Q: The target is a bacterial carboxymuconolactone decarboxylase-like domain-containing protein: MEKGPHYAKGREIRRQLLGERTVERMAQTVYDDPMMNKFGDYASEAVFGMLWGRPGLDLKTRALICVVSDTATHAWPELKIHLRMARNMGWTEEELSEALLHMGGYVGLPSVREGLLVARELFREMREEGEGAAP

The starting nanobody, numbered sequentially along its chain, is: QVKLEESGGGLVQAGGSLRLSCAASGSTYILQVMGWFRQAPGKEREFVADITLKKGNTYYADSVKGRFTIYRDNYKNTVYLQMNSLKPEDTAVYYCNAIDYGRFTSYWGQGTQVTVSS

Co-folded model of the target and the binder:
Amino acid sequence: MEKGPHYAKGREIRRQLLGERTVERMAQTVYDDPMMNKFGDYASEAVFGMLWGRPGLDLKTRALICVVSDTATHAWPELKIHLRMARNMGWTEEELSEALLHMGGYVGLPSVREGLLVARELFREMREEGEGAAP
Amino acid sequence: QVKLEESGGGLVQAGGSLRLSCAASGSTYILQVMGWFRQAPGKEREFVADITLKKGNTYYADSVKGRFTIYRDNYKNTVYLQMNSLKPEDTAVYYCNAIDYGRFTSYWGQGTQVTVSS
């Protein structure tokens, strides 16, 4: 299936969120078979190109929305990826911890506890990586 | 679980060569990328090179292109870093890294010291 008109924009936004090496490596690994390639192409265009690329909210705010949504829906692997995007867009560890804690009043403490544990692991990994060691 | 063991570090004169090895053991079938990072005293850990395990696609940091070569032996679950034309600036602890992109999880070795003297 040919790429749509928003595909290139979606790829550029993914590069901003994750870095060029990571985007390329995921394309060469996770998304390198026919089934996952279709998913990756759809996500790059429909999600990153058509949603993340909209005016009205910046990438930093959009990343936080994903962190909140993943926590509420228990999408833990996705939460780890979106927390990294949020860090890359300028959210501090303290700010993200407060956002997750705040959710306790609205989605319940079990979801928040698990979200904080995922965040603790991601924050530790990013501190160990330093600026240039991101996946 | 995955365990990484580095070897091959040591002391070498500028202009010399070393080959680093990183052997993966355990649940290695989950890994998609292996590579090397390095950390000099007082600096943050920095990317050196990596390779995809299935197809062998390589990436190199600009500072090592043309001097370092990464390659894999999937039979041995081992990745090698051939380091040629070494400079004092290459002095660092070199860490093996392996990545499971399915869960976005990194594994690290304990590191091996490379020292390049003038």

A: All structures and binding changes here are a computational model's predictions, not observations.

Q: What happens to predicted binding with threonine in place of the binder's Lys55?

A: It likely goes down. This CDR2 lysine only brushes the target's Asp32, and threonine makes no lasting contact. Losing a positive charge near that acid may matter, although the binder's Lys54 gains a salt bridge to it. The starting design remains the reference.

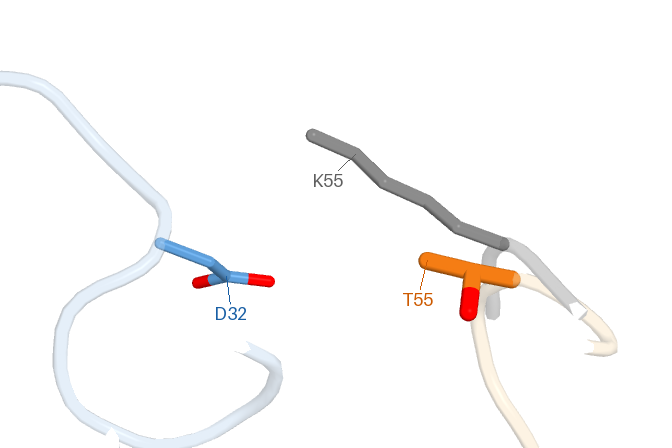
Threonine replacing Lys55 near the target's Asp32, with the old side chain gray, the new one orange and target residues blue. Here and below, any dashes link polar atoms that lie close in one sampled model; a bond that most other predictions lack is treated as absent in the text.

Q: Do serine in place of Tyr101 and threonine in place of Arg103 push predicted affinity up or down?

A: Far down, with no reliable docking. In the reference's CDR3, Tyr101 rests against the target's Arg25, Met26, Val30 and Pro135, while Arg103 just grazes Pro77 and Lys80. Losing the broad ring seems the likelier cause, but the changes come together.

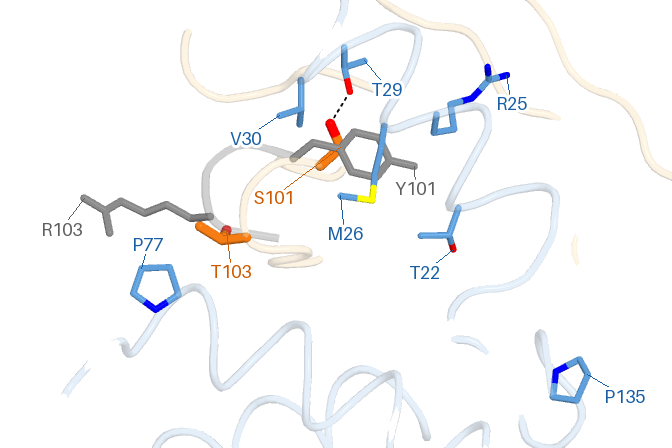
Serine at 101 and threonine at 103, with target residues including Arg25, Met26 and Pro77.

Q: Does tyrosine in place of Asp50 make the modelled association less stable?

A: Yes, much less, and the binder has no convincing placement. Asp50, in CDR2, forms salt bridges with the target's Arg21 and Arg25. A bulky, neutral ring presumably cannot replace a small acid beside these positive charges.

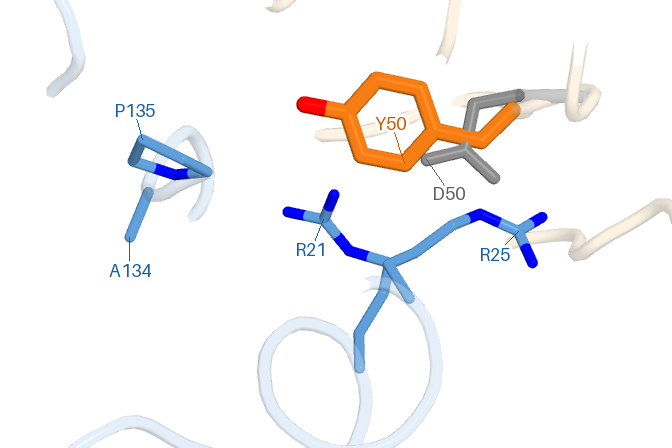
Tyrosine replacing Asp50, overlaid on the earlier pose near the target's Arg21 and Arg25.

Q: With aspartate in place of Ile51 and histidine in place of Arg103, is predicted binding stronger or weaker?

A: Much weaker, with no trustworthy arrangement. Ile51 only skims the target's Arg25 and Arg103 is also peripheral, so contacts explain little. Position 51 usually faces a nanobody's core, where a charge could disturb CDR2.

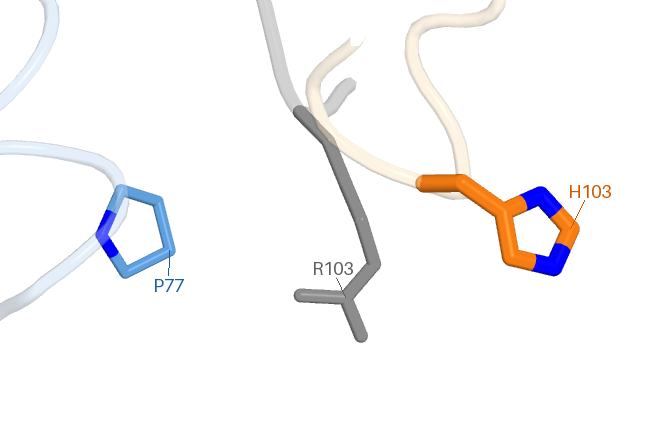
Histidine replacing Arg103, overlaid on the earlier pose near the target's Pro77.

Q: What is expected of binding with leucine in place of Asn57 and asparagine in place of Asp100?

A: It likely goes up, and this variant becomes the reference. Like asparagine, Leu57 in CDR2 lies against the target's Gln28 and keeps a backbone-mediated hydrogen bond with Arg25. Position 100 has no steady contact either way, while the binder's Tyr101 now reaches the target's Thr22. Better nonpolar packing or the removed charge could be responsible.

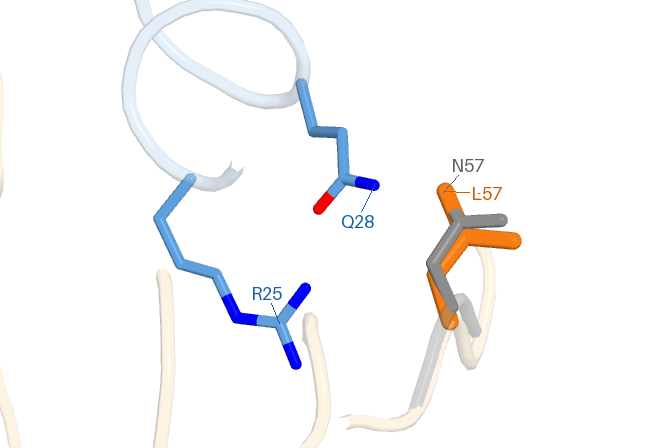
Leucine replacing Asn57 beside the target's Arg25 and Gln28.

Q: Which way do arginine in place of Tyr59 and glycine in place of Tyr101 move predicted affinity?

A: Sharply down, leaving no dependable docking. In the reference, Tyr59 in CDR2 leans on the target's Arg21 and Glu24, while Tyr101 hydrogen-bonds to Arg21 and covers Thr22, Arg25 and Met26. Glycine offers no side chain, and arginine may repel Arg21; either could hurt.

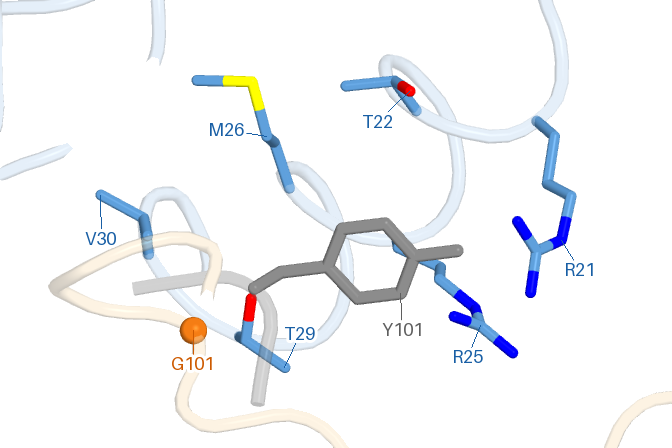
Glycine replacing Tyr101, with target residues including Arg21, Thr22, Arg25 and Met26.

Q: Do tryptophan in place of Leu57 and phenylalanine in place of Tyr101 destabilize the predicted complex?

A: Yes, greatly. Trp57 keeps leucine's contacts. Phe101 still meets the target's Arg25 and Met26, but loses Thr22 and the hydrogen bond to Arg21. That suggests the tyrosine hydroxyl matters, though tryptophan's bulk may also cost something.

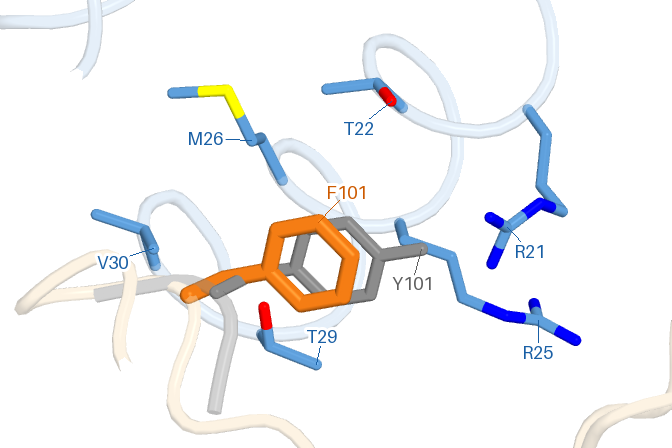
Phenylalanine replacing Tyr101, with target residues including Arg21, Thr22, Arg25 and Met26.

Q: Is modelled binding stronger or weaker with aspartate in place of Asn100 and leucine in place of Tyr101?

A: Far weaker. Position 100 still makes no sustained contact, and Leu101 retains only the target's Arg25. Leucine probably lacks the reach and polar tip this site favors, although restoring the charge at 100 may contribute.

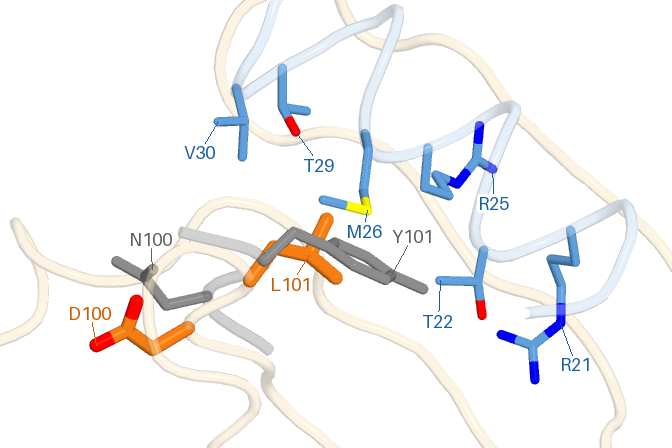
Leucine at 101 and aspartate at 100, with target residues including Arg21, Arg25 and Met26.

Q: What happens to predicted binding with serine in place of Tyr29?

A: It likely rises, making this the new reference. Neither side chain at this CDR1 position steadily touches the target. Elsewhere, the binder's Phe37 gains contact with the target's Glu129, and its Glu46 nears the like-charged Glu131. These contacts give no clear explanation, and the effect may be indirect.

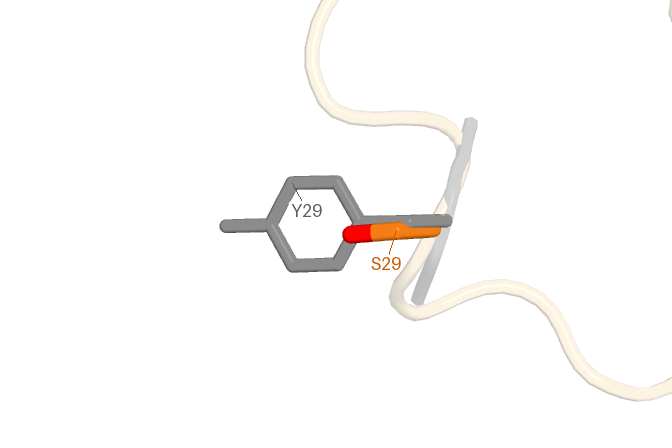
Serine replacing Tyr29, with no target residue close enough to draw.

Q: Would arginine in place of Leu57 and histidine in place of Tyr101 raise or lower computed affinity?

A: Lower it considerably. Arg57 preserves leucine's contacts but brings positive charge near the target's Arg25. The smaller His101 keeps Arg25 and Met26 and lets go of Thr22. Framework contacts with the target's Glu131 and Gly132 also disappear, and the blame cannot be divided between the changes.

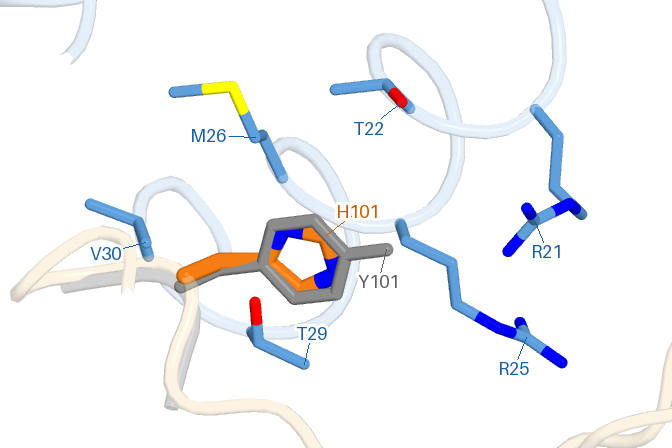
Histidine replacing Tyr101, with target residues including Thr22, Arg25 and Met26.

Q: Is the association expected to be less stable with tryptophan in place of Val33 and asparagine in place of Tyr59?

A: Yes, far less, and no credible placement emerges. Val33, in CDR1, sits against the target's Arg25, where tryptophan may be too large. Asparagine would also remove the ring that meets the target's Arg21 and Glu24.

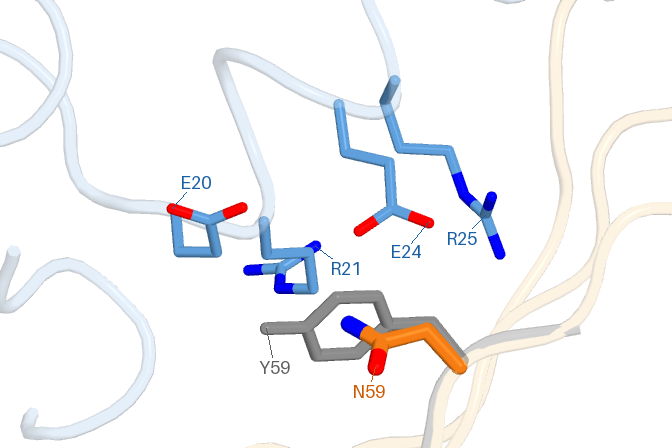
Asparagine replacing Tyr59, overlaid on the earlier pose near the target's Arg21 and Glu24.

Q: Stronger or weaker predicted binding with threonine in place of Ile99 and alanine in place of Gly102?

A: Stronger, and both CDR3 changes join the reference. Thr99 lightly touches the target's Pro135, whereas isoleucine had no steady contact, and Ala102 grazes Val30 as glycine did. The binder's Tyr101 regains its hydrogen bond to Arg21, and framework contacts shift toward the target's Ala133. The pair may settle the loop into a better shape.

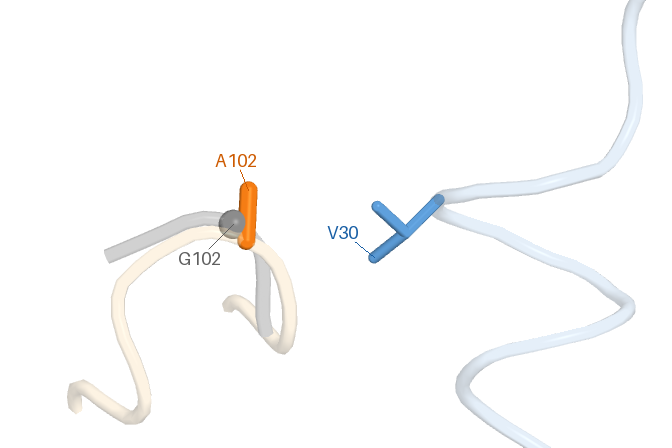
Alanine replacing Gly102 beside the target's Val30.

Q: How does modelled binding respond to leucine in place of Val33?

A: It likely falls steeply. Leucine still meets the target's Arg25, but the binder's Tyr101 loses both its hydrogen bond to Arg21 and its contact with Thr22. Even a little extra bulk seems to disturb the surrounding fit.

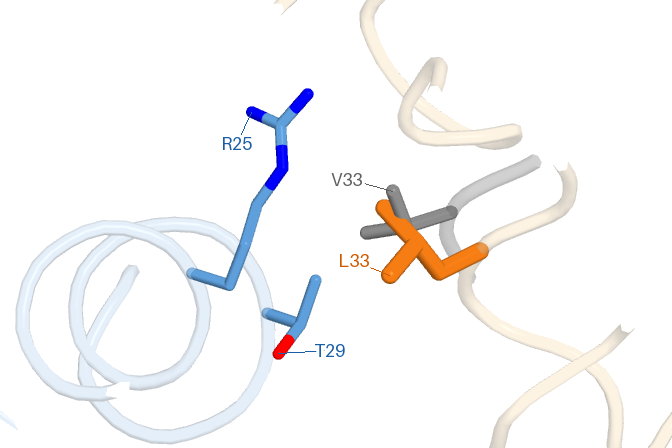
Leucine replacing Val33 near the target's Arg25 and Thr29.

Q: Does tyrosine in place of Val33 push predicted affinity up or down?

A: Far down. Contact with the target's Arg25 survives, but the binder's Phe37 and Arg45 leave Ala133, and Tyr101 leaves Pro135. New contacts elsewhere apparently do not compensate. Crowding would fit all the larger residues tried here.

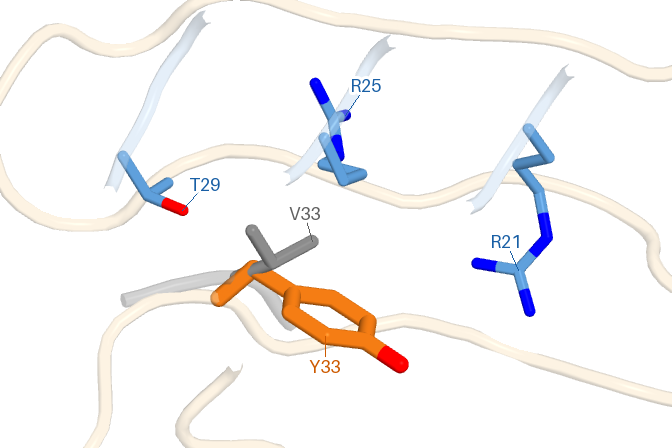
Tyrosine replacing Val33 near the target's Arg21, Arg25 and Thr29.

Q: Do proline in place of Ala102 and lysine in place of Ser106 make the predicted association less stable?

A: Yes, much less. Pro102 presses more closely on the target's Val30, and Lys106 meets Glu125, whereas serine only brushed Pro135. But the binder shifts, losing its Ala133 contacts and the backbone-mediated hydrogen bond between its Asp50 and the target's Arg25. Proline's rigidity or lysine's reach may pull CDR3 out of position.

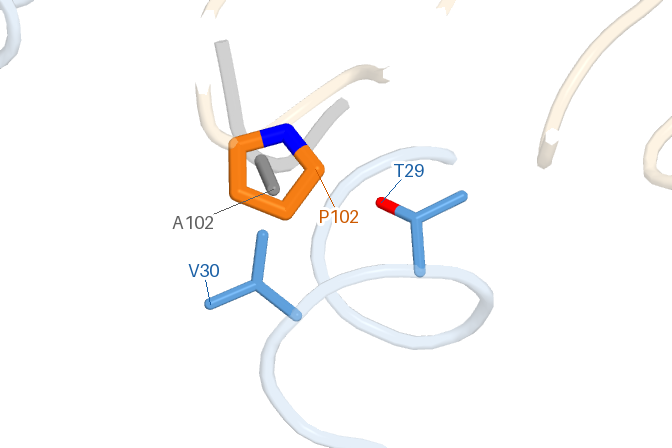
Proline replacing Ala102 near the target's Thr29 and Val30.

Q: Which design comes out best overall?

A: The one carrying Ser29, Leu57, Thr99, Asn100 and Ala102. It is predicted to bind far better than the start, with a confidently modelled interface: QVKLEESGGGLVQAGGSLRLSCAASGSTSILQVMGWFRQAPGKEREFVADITLKKGLTYYADSVKGRFTIYRDNYKNTVYLQMNSLKPEDTAVYYCNATNYARFTSYWGQGTQVTVSS

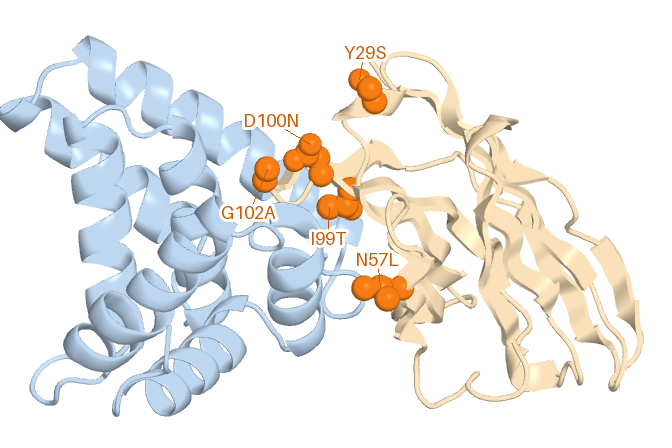
The final complex, with the target pale blue, the binder pale orange and side chains that differ from the start as orange spheres.

Q: What does this target want from a binder?

A: The predictions favor a close fit around the target helix bearing Arg21 and Arg25. On the binder, that means an acid at 50 to pair with both arginines, a compact valine at 33, and tyrosines at 59 and 101. Tyr101 combines broad packing with a hydrogen bond to Arg21. Every variant replacing it fares much worse, though each also carries another change.

The binder's Phe104, never varied, spans the target's Thr22, Met26, Ile81, Arg84 and Pro135, while framework residues Phe37, Arg45 and Trp108 hold the target's tail at Ala133. Around these anchors, the predictions favor serine at 29, lysine at 55, leucine at 57 paired with asparagine at 100, and threonine at 99 paired with alanine at 102.

They argue against extra bulk at 33, losing the acid at 50, and probably charge at 51 or new positive charge near the target's arginines. They also disfavor changes that gain peripheral contacts while dislodging the central ones.